Designing an antibody Fv against a Cytophagales immunity protein 35 domain-containing protein

The chemical problem at this site was one of mixed character. A short helical stretch and its neighbouring loops set acidic and basic side chains among aromatic, aliphatic and proline residues, so a binder had to accommodate both charges while covering nonpolar surface. The target was an immunity protein 35 domain-containing protein from Cytophagales, and the sequence used may be just one domain of it. Every structure and binding outcome here came from prediction, with nothing measured.

Target sequence: MLTQEQAQVIALTFITNLAQQANRQYVILEDKIIEKPYAWVFPFNTREYAETGNIRAMVLGTGPIVVNRQTGAALMAPPMPIQQYLAQYEAALSPNPNLSEE

Starting Fv: VH: QVQLVQSGAEVKKPGASVKVSCKASGYTFARHDTNWVRQAPGQGLEWMGWITPGLRRINYAQKVQGRVTMTADTSTSTAYMDLRSLRSDDTAVYYCARLPQKPGKKKKYSIDVWGQGTTVTVSS VL: DIVMTQTPLSLSVTPGQPASISCKSSQSLLNRLDDTYLYWYLQKPGQPPQLLIYEVSNRFSGVPDRFSGSGSGTDFTLKISRVEAEDVGIYYCMQLDSDSPTFGQGTKVEIK

Modelled complex:
């Protein structure tokens, strides 16, 4: 199971690649990190927004980075309410609730 | 410490222009938006636009688009609002403001500061 | 543009009594990183507006605890638990959720 520190390194790598593609500077919003039994969730936005709170510096339409605690697999959540998405994410981790494969 | 100081009152005729200045102190002017808000006599608050100098971004209210130009001089920490083709219904108090924003990592505070207002009277 | 609609537009209150002001947005104010950018201002006679409540329910520095804000989505409320003489003025809600901030029409509060 990944610690926050281990998962955060993965999320930082993910957003660094996004930042290079977008020619921007992204940072993790550390006060908004979410812990779940199955995942770490790392919201992010521009360094300028994080430092100043100026909403004109925000990138809109991006979701947080979700890192699987067991595998370290990372993805960017779709632009929807995060708790709603996490319910879907968790359900997808339980592929076999009984005899569905028999 | 944080303040916005505006230029003085103006009396103009219809068809003229007015340029209102707004000098900021006590914060990093270029990194924050400066909003312009006006209030006609006995009326509510009407947002006119904002400028964020460091982002080189500007947004104007639709009602005044085409008649307003907002600029900023970061060397003097001064924002300007130039309103052209004045009409009698442009008579108002014009405010500059830094509207509330969440601070970055330290977060739990909001900054809200308004200039003292500049009365612009448009009459024949 | 998001239209902000306040009710009532005028309120006459006996000192010490509660007051409540409604603000409705024409669309949901959701999902700027879980923040709702809804604000309440008081404009006292002859003064610029001053911030009372930021982000729905947080009292700004120096604002008495008789002021409270609540709401979500499209429906927001400012409450004054006991109106005092110094609370007279015009109250505005404002949204910063879009790139074009908008104010409600204002609610004038008077002491009767």
């Amino acid at each position: 199971m990944l610690t926050q520190e281990q998962a955060q390194v993965i999320a930082l790598t993910f957003i660094t690649n996004l930042a290079q593609q977008a020619n921007r500077q992204y940072v993790i919003l550390e006060d908004k990190i979410i812990e779940k039994p199955y995942a770490w969730v790392f919201p992010f936005n521009t360094r300028e927004y994080a430092e100043t709170g100026n909403i004109r510096a925000m990138v809109l339409g991006t979701g947080p980075i979700v890192v699987n605690r067991q595998t370290g697999a990372a993805l960017m959540a779709p632009p929807m309410p995060i708790q709603q998405y996490l319910a879907q994410y968790e359900a997808a981790l339980s592929p076999n609730p009984n005899l569905s494969e028999e | 410490q944080v303040q916005l100081v505006q230029s003085g009152a103006e009396v103009k005729k219809p068809g003229a222009s007015v340029k209102v200045s707004c000098k900021a102190s006590g914060y990093t002017f270029a990194r924050h938006d400066t909003n312009w808000v006006r209030q006609a006599p006995g009326q509510g608050l009407e947002w006119m636009g904002w400028i964020t100098p460091g982002l080189r971004r500007i947004n104007y209210a639709q009602k005044v688009q085409g008649r307003v130009t907002m600029t900023a001089d970061t060397s003097t920490s001064t924002a300007y609002m130039d309103l052209r083709s004045l009409r009698s219904d442009d008579t108002a108090v014009y405010y500059c403001a830094r509207l509330p924003q969440k601070p970055g990592k330290k977060k739990k505070y909001s900054i809200d500061v308004w200039g003292q207002g500049t009365t612009v009277t448009v009459s024949s | 543009d998001i239209v902000m609609t306040q009710t009532p537009l005028s309120l006459s209150v006996t000192p010490g009594q509660p007051a409540s002001i409604s603000c409705k947005s024409s669309q949901s104010l959701l999902n700027r990183l879980d923040d709702t950018y809804l604000y309440w201002y008081l404009q006292k006679p002859g003064q610029p507006p001053q911030l009372l409540i930021y982000e729905v329910s947080n009292r700004f520095s120096g604002v008495p605890d008789r002021f409270s804000g609540s709401g979500s989505g499209t429906d927001f409320t400012l409450k004054i638990s006991r109106v005092e003489a110094e609370d007279v003025g015009i109250y505005y809600c404002m949204q910063l959720d879009s790139d074009s901030p908008t104010f409600g029409q204002g609610t004038k509060v008077e002491i009767k």

Binder residues carry HC (heavy chain) or LC (light chain), and unprefixed residues belong to the target. Numbering is sequential along each chain and follows no antibody scheme. Each candidate was made from, and compared with, the template, meaning the best design up to that point.

In the starting model, HC R31 formed salt bridges with E48 and E51, and LC D35 formed one with K32. R56 lay against HC W50 and paired with HC D33 and LC D99, while LC L33 and LC Y37 met Y49, I55 and M58 between them.

1. LC D97→L left predicted binding unchanged. Neither the aspartate nor the leucine at this CDR-L3 position kept a steady contact with the target, which probably explained why removing the charge mattered little. The hydrogen bond from LC Y37 to Y49 disappeared without evident cost. The template was kept.

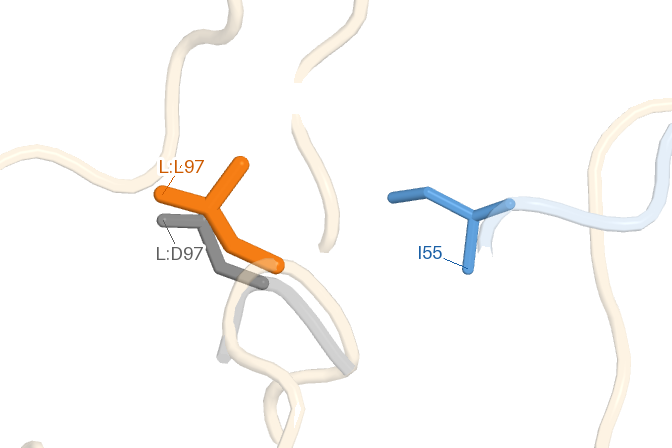
LC D97→L near I55, with the old side chain in gray, the new one in orange and target residues in blue. Only one of the repeated predictions is pictured each time, with dashes for its possible hydrogen bonds; the text follows the consensus of the predictions, so the two can differ.

2. HC G104→R, LC L33→R and LC D99→T together were predicted to be deleterious. The candidate could not be placed reliably on the target. In the template, LC L33 had covered Y49 and M58, LC D99 had paired with R56, and HC G104 had only skimmed A50 to G53. Adding positive charge and removing an acid plausibly suited a site bearing K32 and R56 poorly, but no edit could be blamed alone, and none was retained.

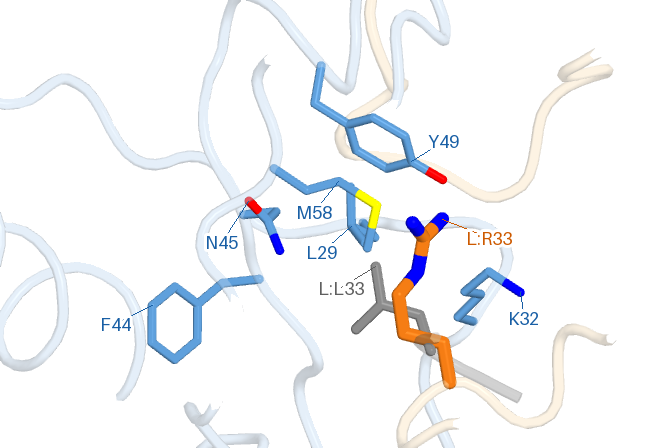
LC L33→R, laid onto the template's pose, beside L29, K32, Y49 and M58.

3. With HC T52→V, the modelled interaction got stronger. The CDR-H2 threonine had only grazed N54 and R56, whereas valine settled against R56. Replacing a hydroxyl with a methyl kept the shape and probably gave the arginine's hydrocarbon stem a better neighbour. The gain came despite losing the HC D33 salt bridge to R56, the HC L55 contact with R56 and the LC Y37 hydrogen bond to Y49. This candidate became the template.

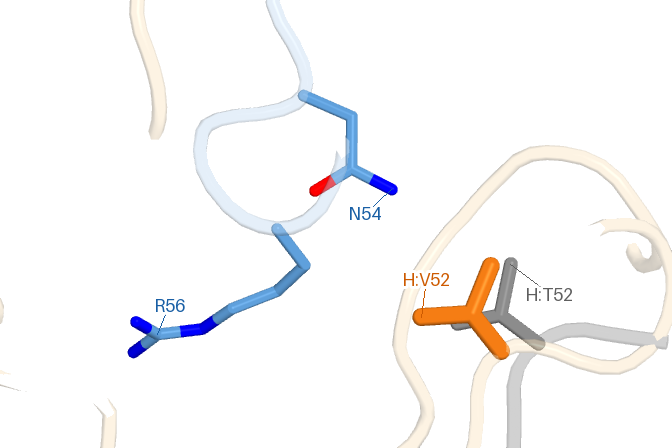
HC T52→V with N54 and R56.

4. HC G104→T was expected to help. The CDR-H3 glycine had no steady contact in this template, and threonine merely brushed A50 and G53, while HC H32 lost contact with T52. The contacts did not explain the gain, although replacing glycine may have restrained the loop. The edit was carried forward.

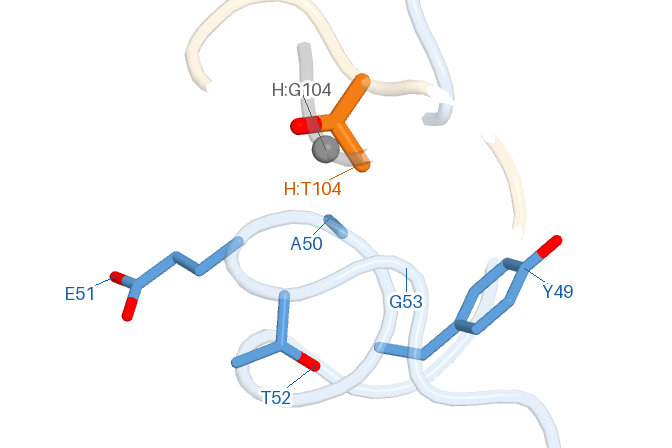
HC G104→T beside the target segment from Y49 to G53.

5. Predicted binding was improved by HC K102→H. The CDR-H3 lysine had rested on Y49 and G53 and made a backbone hydrogen bond with G53, but its charge sat close to that of K32. Histidine, mostly neutral at physiological pH, preserved those contacts without the like-charge pairing, so relief of repulsion was the likely cause. LC R32 also gained contact with T62. The edit joined the template.

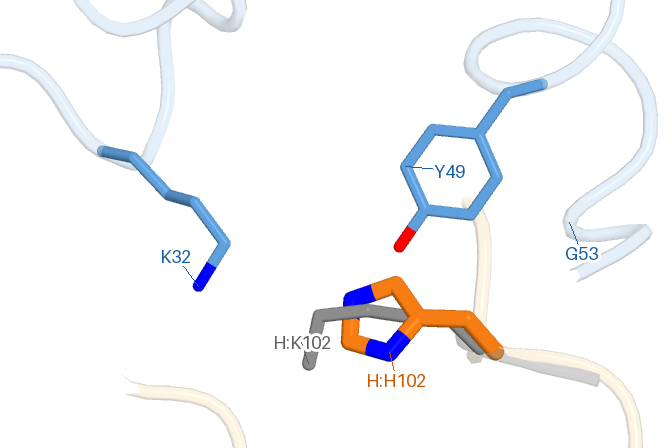
HC K102→H with K32, Y49 and G53.

6. The combination of LC R32→K, LC L96→A and LC S98→E was expected to hurt. In CDR-L1, lysine still reached T62 but lacked the arginine's contact with P79 and hydrogen bond to the G61 backbone. In CDR-L3, alanine gave up the leucine's cover of I55 and its backbone hydrogen bond to R56. Glutamate lay against L60, without the serine's backbone bond to R56, and the LC D99 salt bridge also vanished. A looser hold on I55 and R56 was a plausible cause, though the edits were not separated. The template stayed.

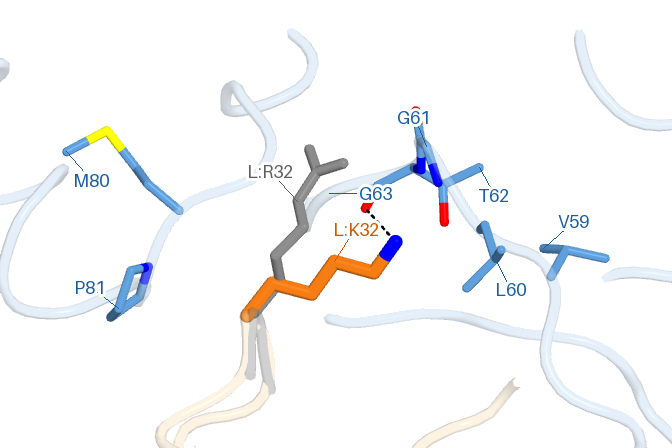
LC R32→K beside V59 to G63, M80 and P81.

7. HC P100→Y was predicted to be severely damaging. The proline had made only marginal contact with I55, yet the candidate yielded no dependable bound structure. So small a contact could not account for the loss. Proline may have set the shape of CDR-H3, or a larger side chain may not have fitted. The edit was dropped.

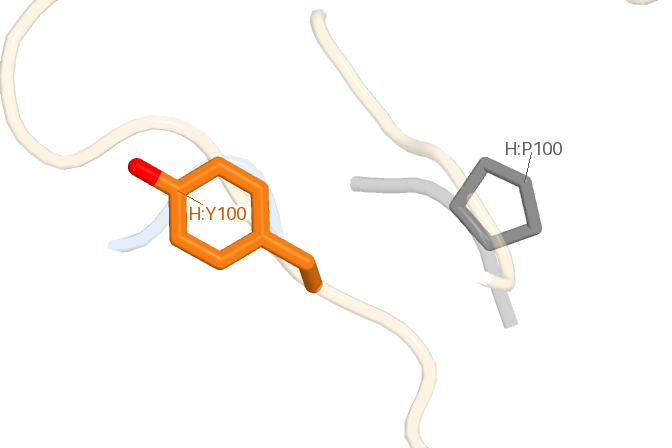
HC P100→Y, laid onto the template's pose, with no target residue close enough to be drawn.

8. HC T104→N was predicted to be neutral. Threonine had lightly touched A50 to G53, and asparagine did much the same at A50 and E51. Either small polar side chain apparently served, so any advantage over glycine did not seem to depend on threonine's branched shape. Threonine remained.

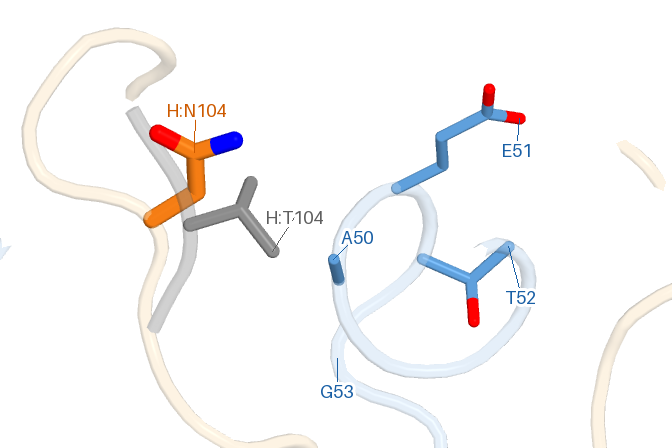
HC T104→N with A50, E51, T52 and G53.

9. After HC P100→R, LC Y37→L and LC L96→K, the modelled interaction got much weaker. The binding geometry was too uncertain to assign new contacts. In the template, LC Y37 had hydrogen-bonded to Y49 and covered I55 and M58, and LC L96 had also rested on I55. The edits removed that hydroxyl, brought positive charge toward a nonpolar patch beside R56, and again replaced the CDR-H3 proline. Any of these could have contributed, and all were discarded.

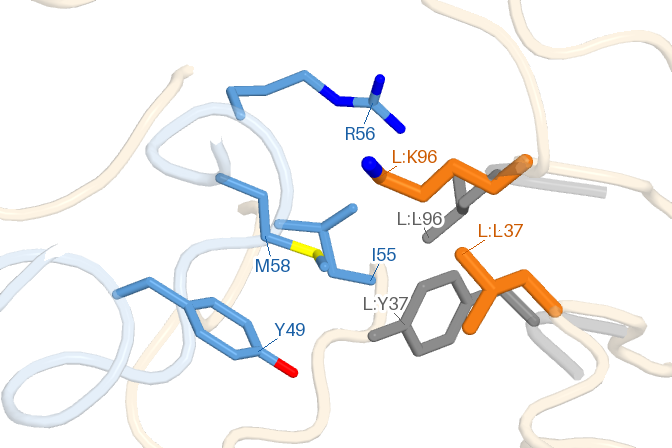
LC Y37→L and LC L96→K, laid onto the template's pose, with Y49, I55, R56 and M58.

10. HC H32→S, LC R32→F and LC P101→Y, made together, greatly reduced predicted binding. No trustworthy complex emerged. The CDR-H1 histidine had lain against T52, and the arginine had bonded to the G61 and T62 backbones while contacting T62 and P79. The CDR-L3 proline had no steady contact but might have supported its loop. The cause was unresolved, and the template was unchanged.

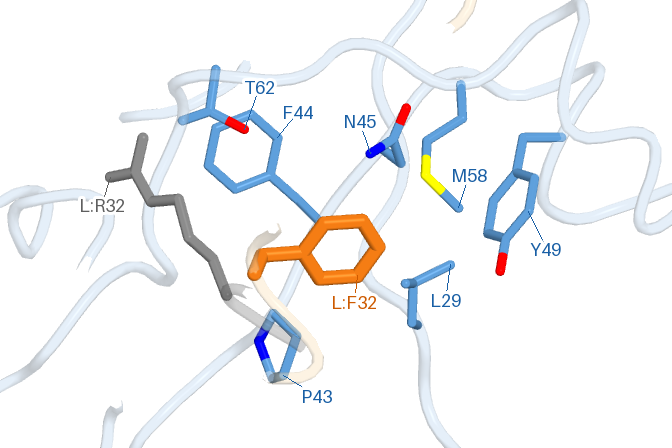
LC R32→F shown with L29, P43, Y49, M58 and T62.

11. HC Q101→I, LC R32→F and LC D34→G were jointly predicted to be advantageous. Isoleucine kept the glutamine's contact with G53 but lost its hydrogen bond to the N54 backbone, and HC H102 no longer rested on G53. Phenylalanine covered T62 and P79 without the arginine's hydrogen bonds. Glycine made no steady contact where aspartate had skirted P81, I82 and Q83. Burying fewer polar groups may have helped, but no edit earned individual credit. The result did suggest that phenylalanine alone had not caused the loss in candidate 10. All three edits entered the template.

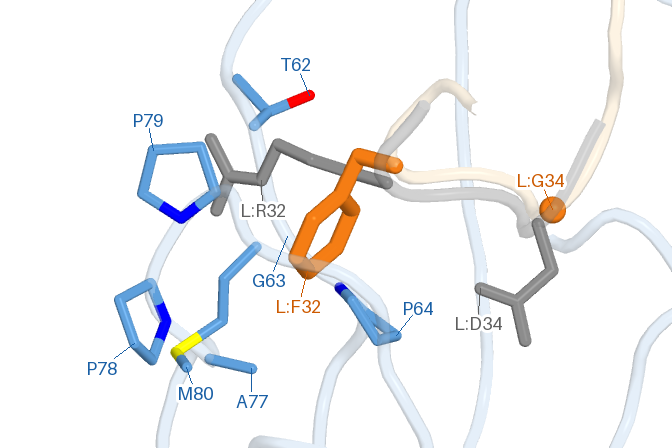
LC R32→F and LC D34→G near T62 to P64 and A77 to M80.

12. HC K106→Y, HC Y109→E and LC F32→I were predicted to be tolerated as a set. The two CDR-H3 positions had no steady contacts beforehand, and afterwards only the new tyrosine brushed E51. Isoleucine retained P79 and exchanged T62 for G63. Added contacts of HC D33 with R56 and LC L33 with M58 brought no net gain, so the template stood.

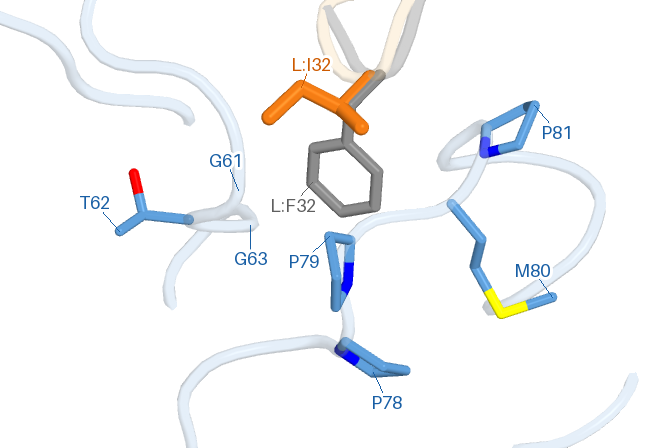
LC F32→I with G61 to G63 and P78 to P81.

13. LC F32→M made no appreciable difference to predicted binding. The flexible methionine kept T62 and P79 and extended to G61 and G63. The HC D33 and LC L33 contacts of candidate 12 recurred, and LC D99 gained a backbone hydrogen bond to R56. An aromatic ring thus seemed unnecessary here, though the wider contact offered no advantage. Phenylalanine was kept.

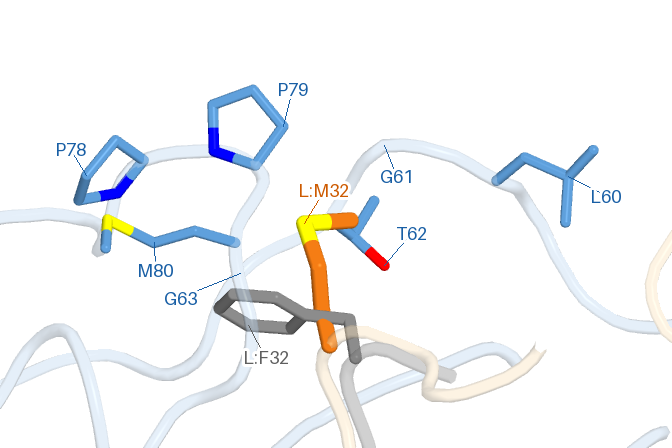
LC F32→M with L60 to G63 and P78 to M80.

14. On its own, LC F32→I was predicted to be neutral. Isoleucine met G61 and M80 as well as T62 and P79, and LC L33 again reached M58. A branched aliphatic chain apparently covered this loop surface as well as the ring had. The template was not replaced.

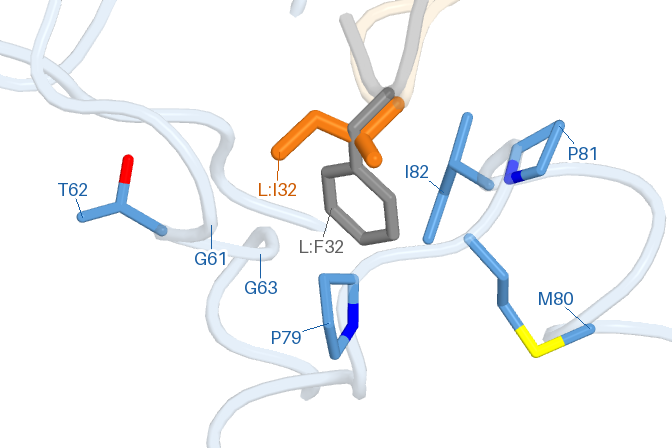
LC F32→I with G61 to G63 and P79 to I82.

15. Predicted binding was unchanged with LC F32→V. The shorter valine gave up T62 but lay against P79 and M80, while LC L33 gained M58. Every nonpolar residue compared on this template touched P79, suggesting that covering the proline mattered more than side-chain size. The edit was not adopted.

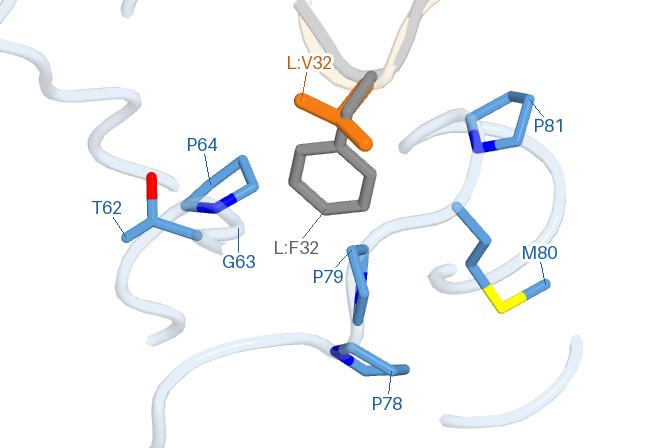
LC F32→V with T62 to P64 and P78 to P81.

16. HC R31→T was expected to hurt badly. Threonine preserved the backbone hydrogen bond to N54 but lost the CDR-H1 arginine's salt bridges to E48 and E51 and its contact with T52. This single edit pointed to the value of a long, positive side chain facing the acidic side of the helix. Arginine stayed.

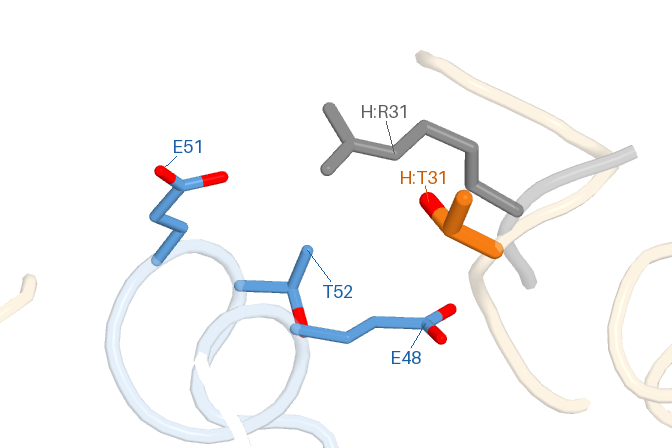
HC R31→T with E48, E51 and T52.

17. LC D35→W was predicted to be strongly deleterious. The CDR-L1 aspartate had formed a salt bridge with K32, whereas tryptophan only lay against K32 and L29. Its neighbours rearranged: LC L33 moved from L29 to P64, and LC F32 gained contact with G61 and a backbone hydrogen bond with I82. These additions evidently did not offset the lost charge pair, the displacement of the loop, or both. The edit was rejected.

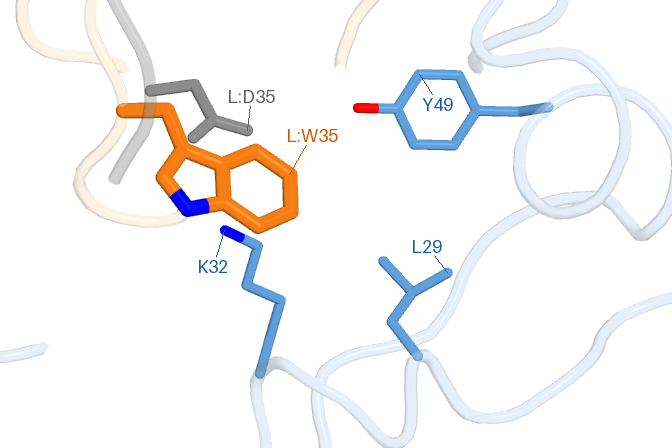
LC D35→W with L29, K32 and Y49.

The best design overall was candidate 11, which carried HC T52→V, HC Q101→I, HC K102→H, HC G104→T, LC R32→F and LC D34→G. Its predicted binding was far better than that of the starting Fv, and its interface was modelled with confidence.

Final Fv: VH: QVQLVQSGAEVKKPGASVKVSCKASGYTFARHDTNWVRQAPGQGLEWMGWIVPGLRRINYAQKVQGRVTMTADTSTSTAYMDLRSLRSDDTAVYYCARLPIHPTKKKKYSIDVWGQGTTVTVSS VL: DIVMTQTPLSLSVTPGQPASISCKSSQSLLNFLGDTYLYWYLQKPGQPPQLLIYEVSNRFSGVPDRFSGSGSGTDFTLKISRVEAEDVGIYYCMQLDSDSPTFGQGTKVEIK

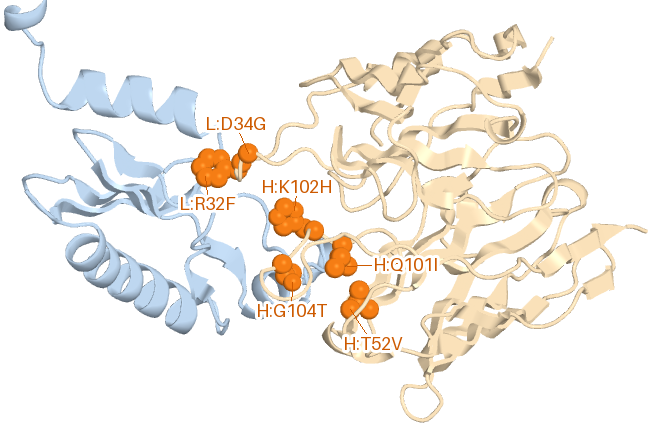
The whole final complex, with the target in pale blue, the binder in pale orange and side chains that differ from the start as orange spheres.

For this target, the predictions favored matched charges first: arginine at HC 31 for E48 and E51, aspartate at LC 35 for K32, and a largely neutral histidine rather than lysine at HC 102, close to that same K32. Around R56 they favored nonpolar valine at HC 52, alongside HC W50, the LC D99 salt bridge and hydrogen bonds from HC R57, LC L96 and LC S98. The Y49, I55 and M58 patch was served by LC Y37 and LC L96, although these and the CDR-L3 partners of R56 were changed only in combinations. LC 32 accepted nonpolar side chains of varied size over P79, and HC 104 suited a small polar one. The changes to avoid, on these predictions, were breaking the HC R31 or LC D35 charge pairs, placing positive charge beside K32, and replacing HC P100 with a bulky residue.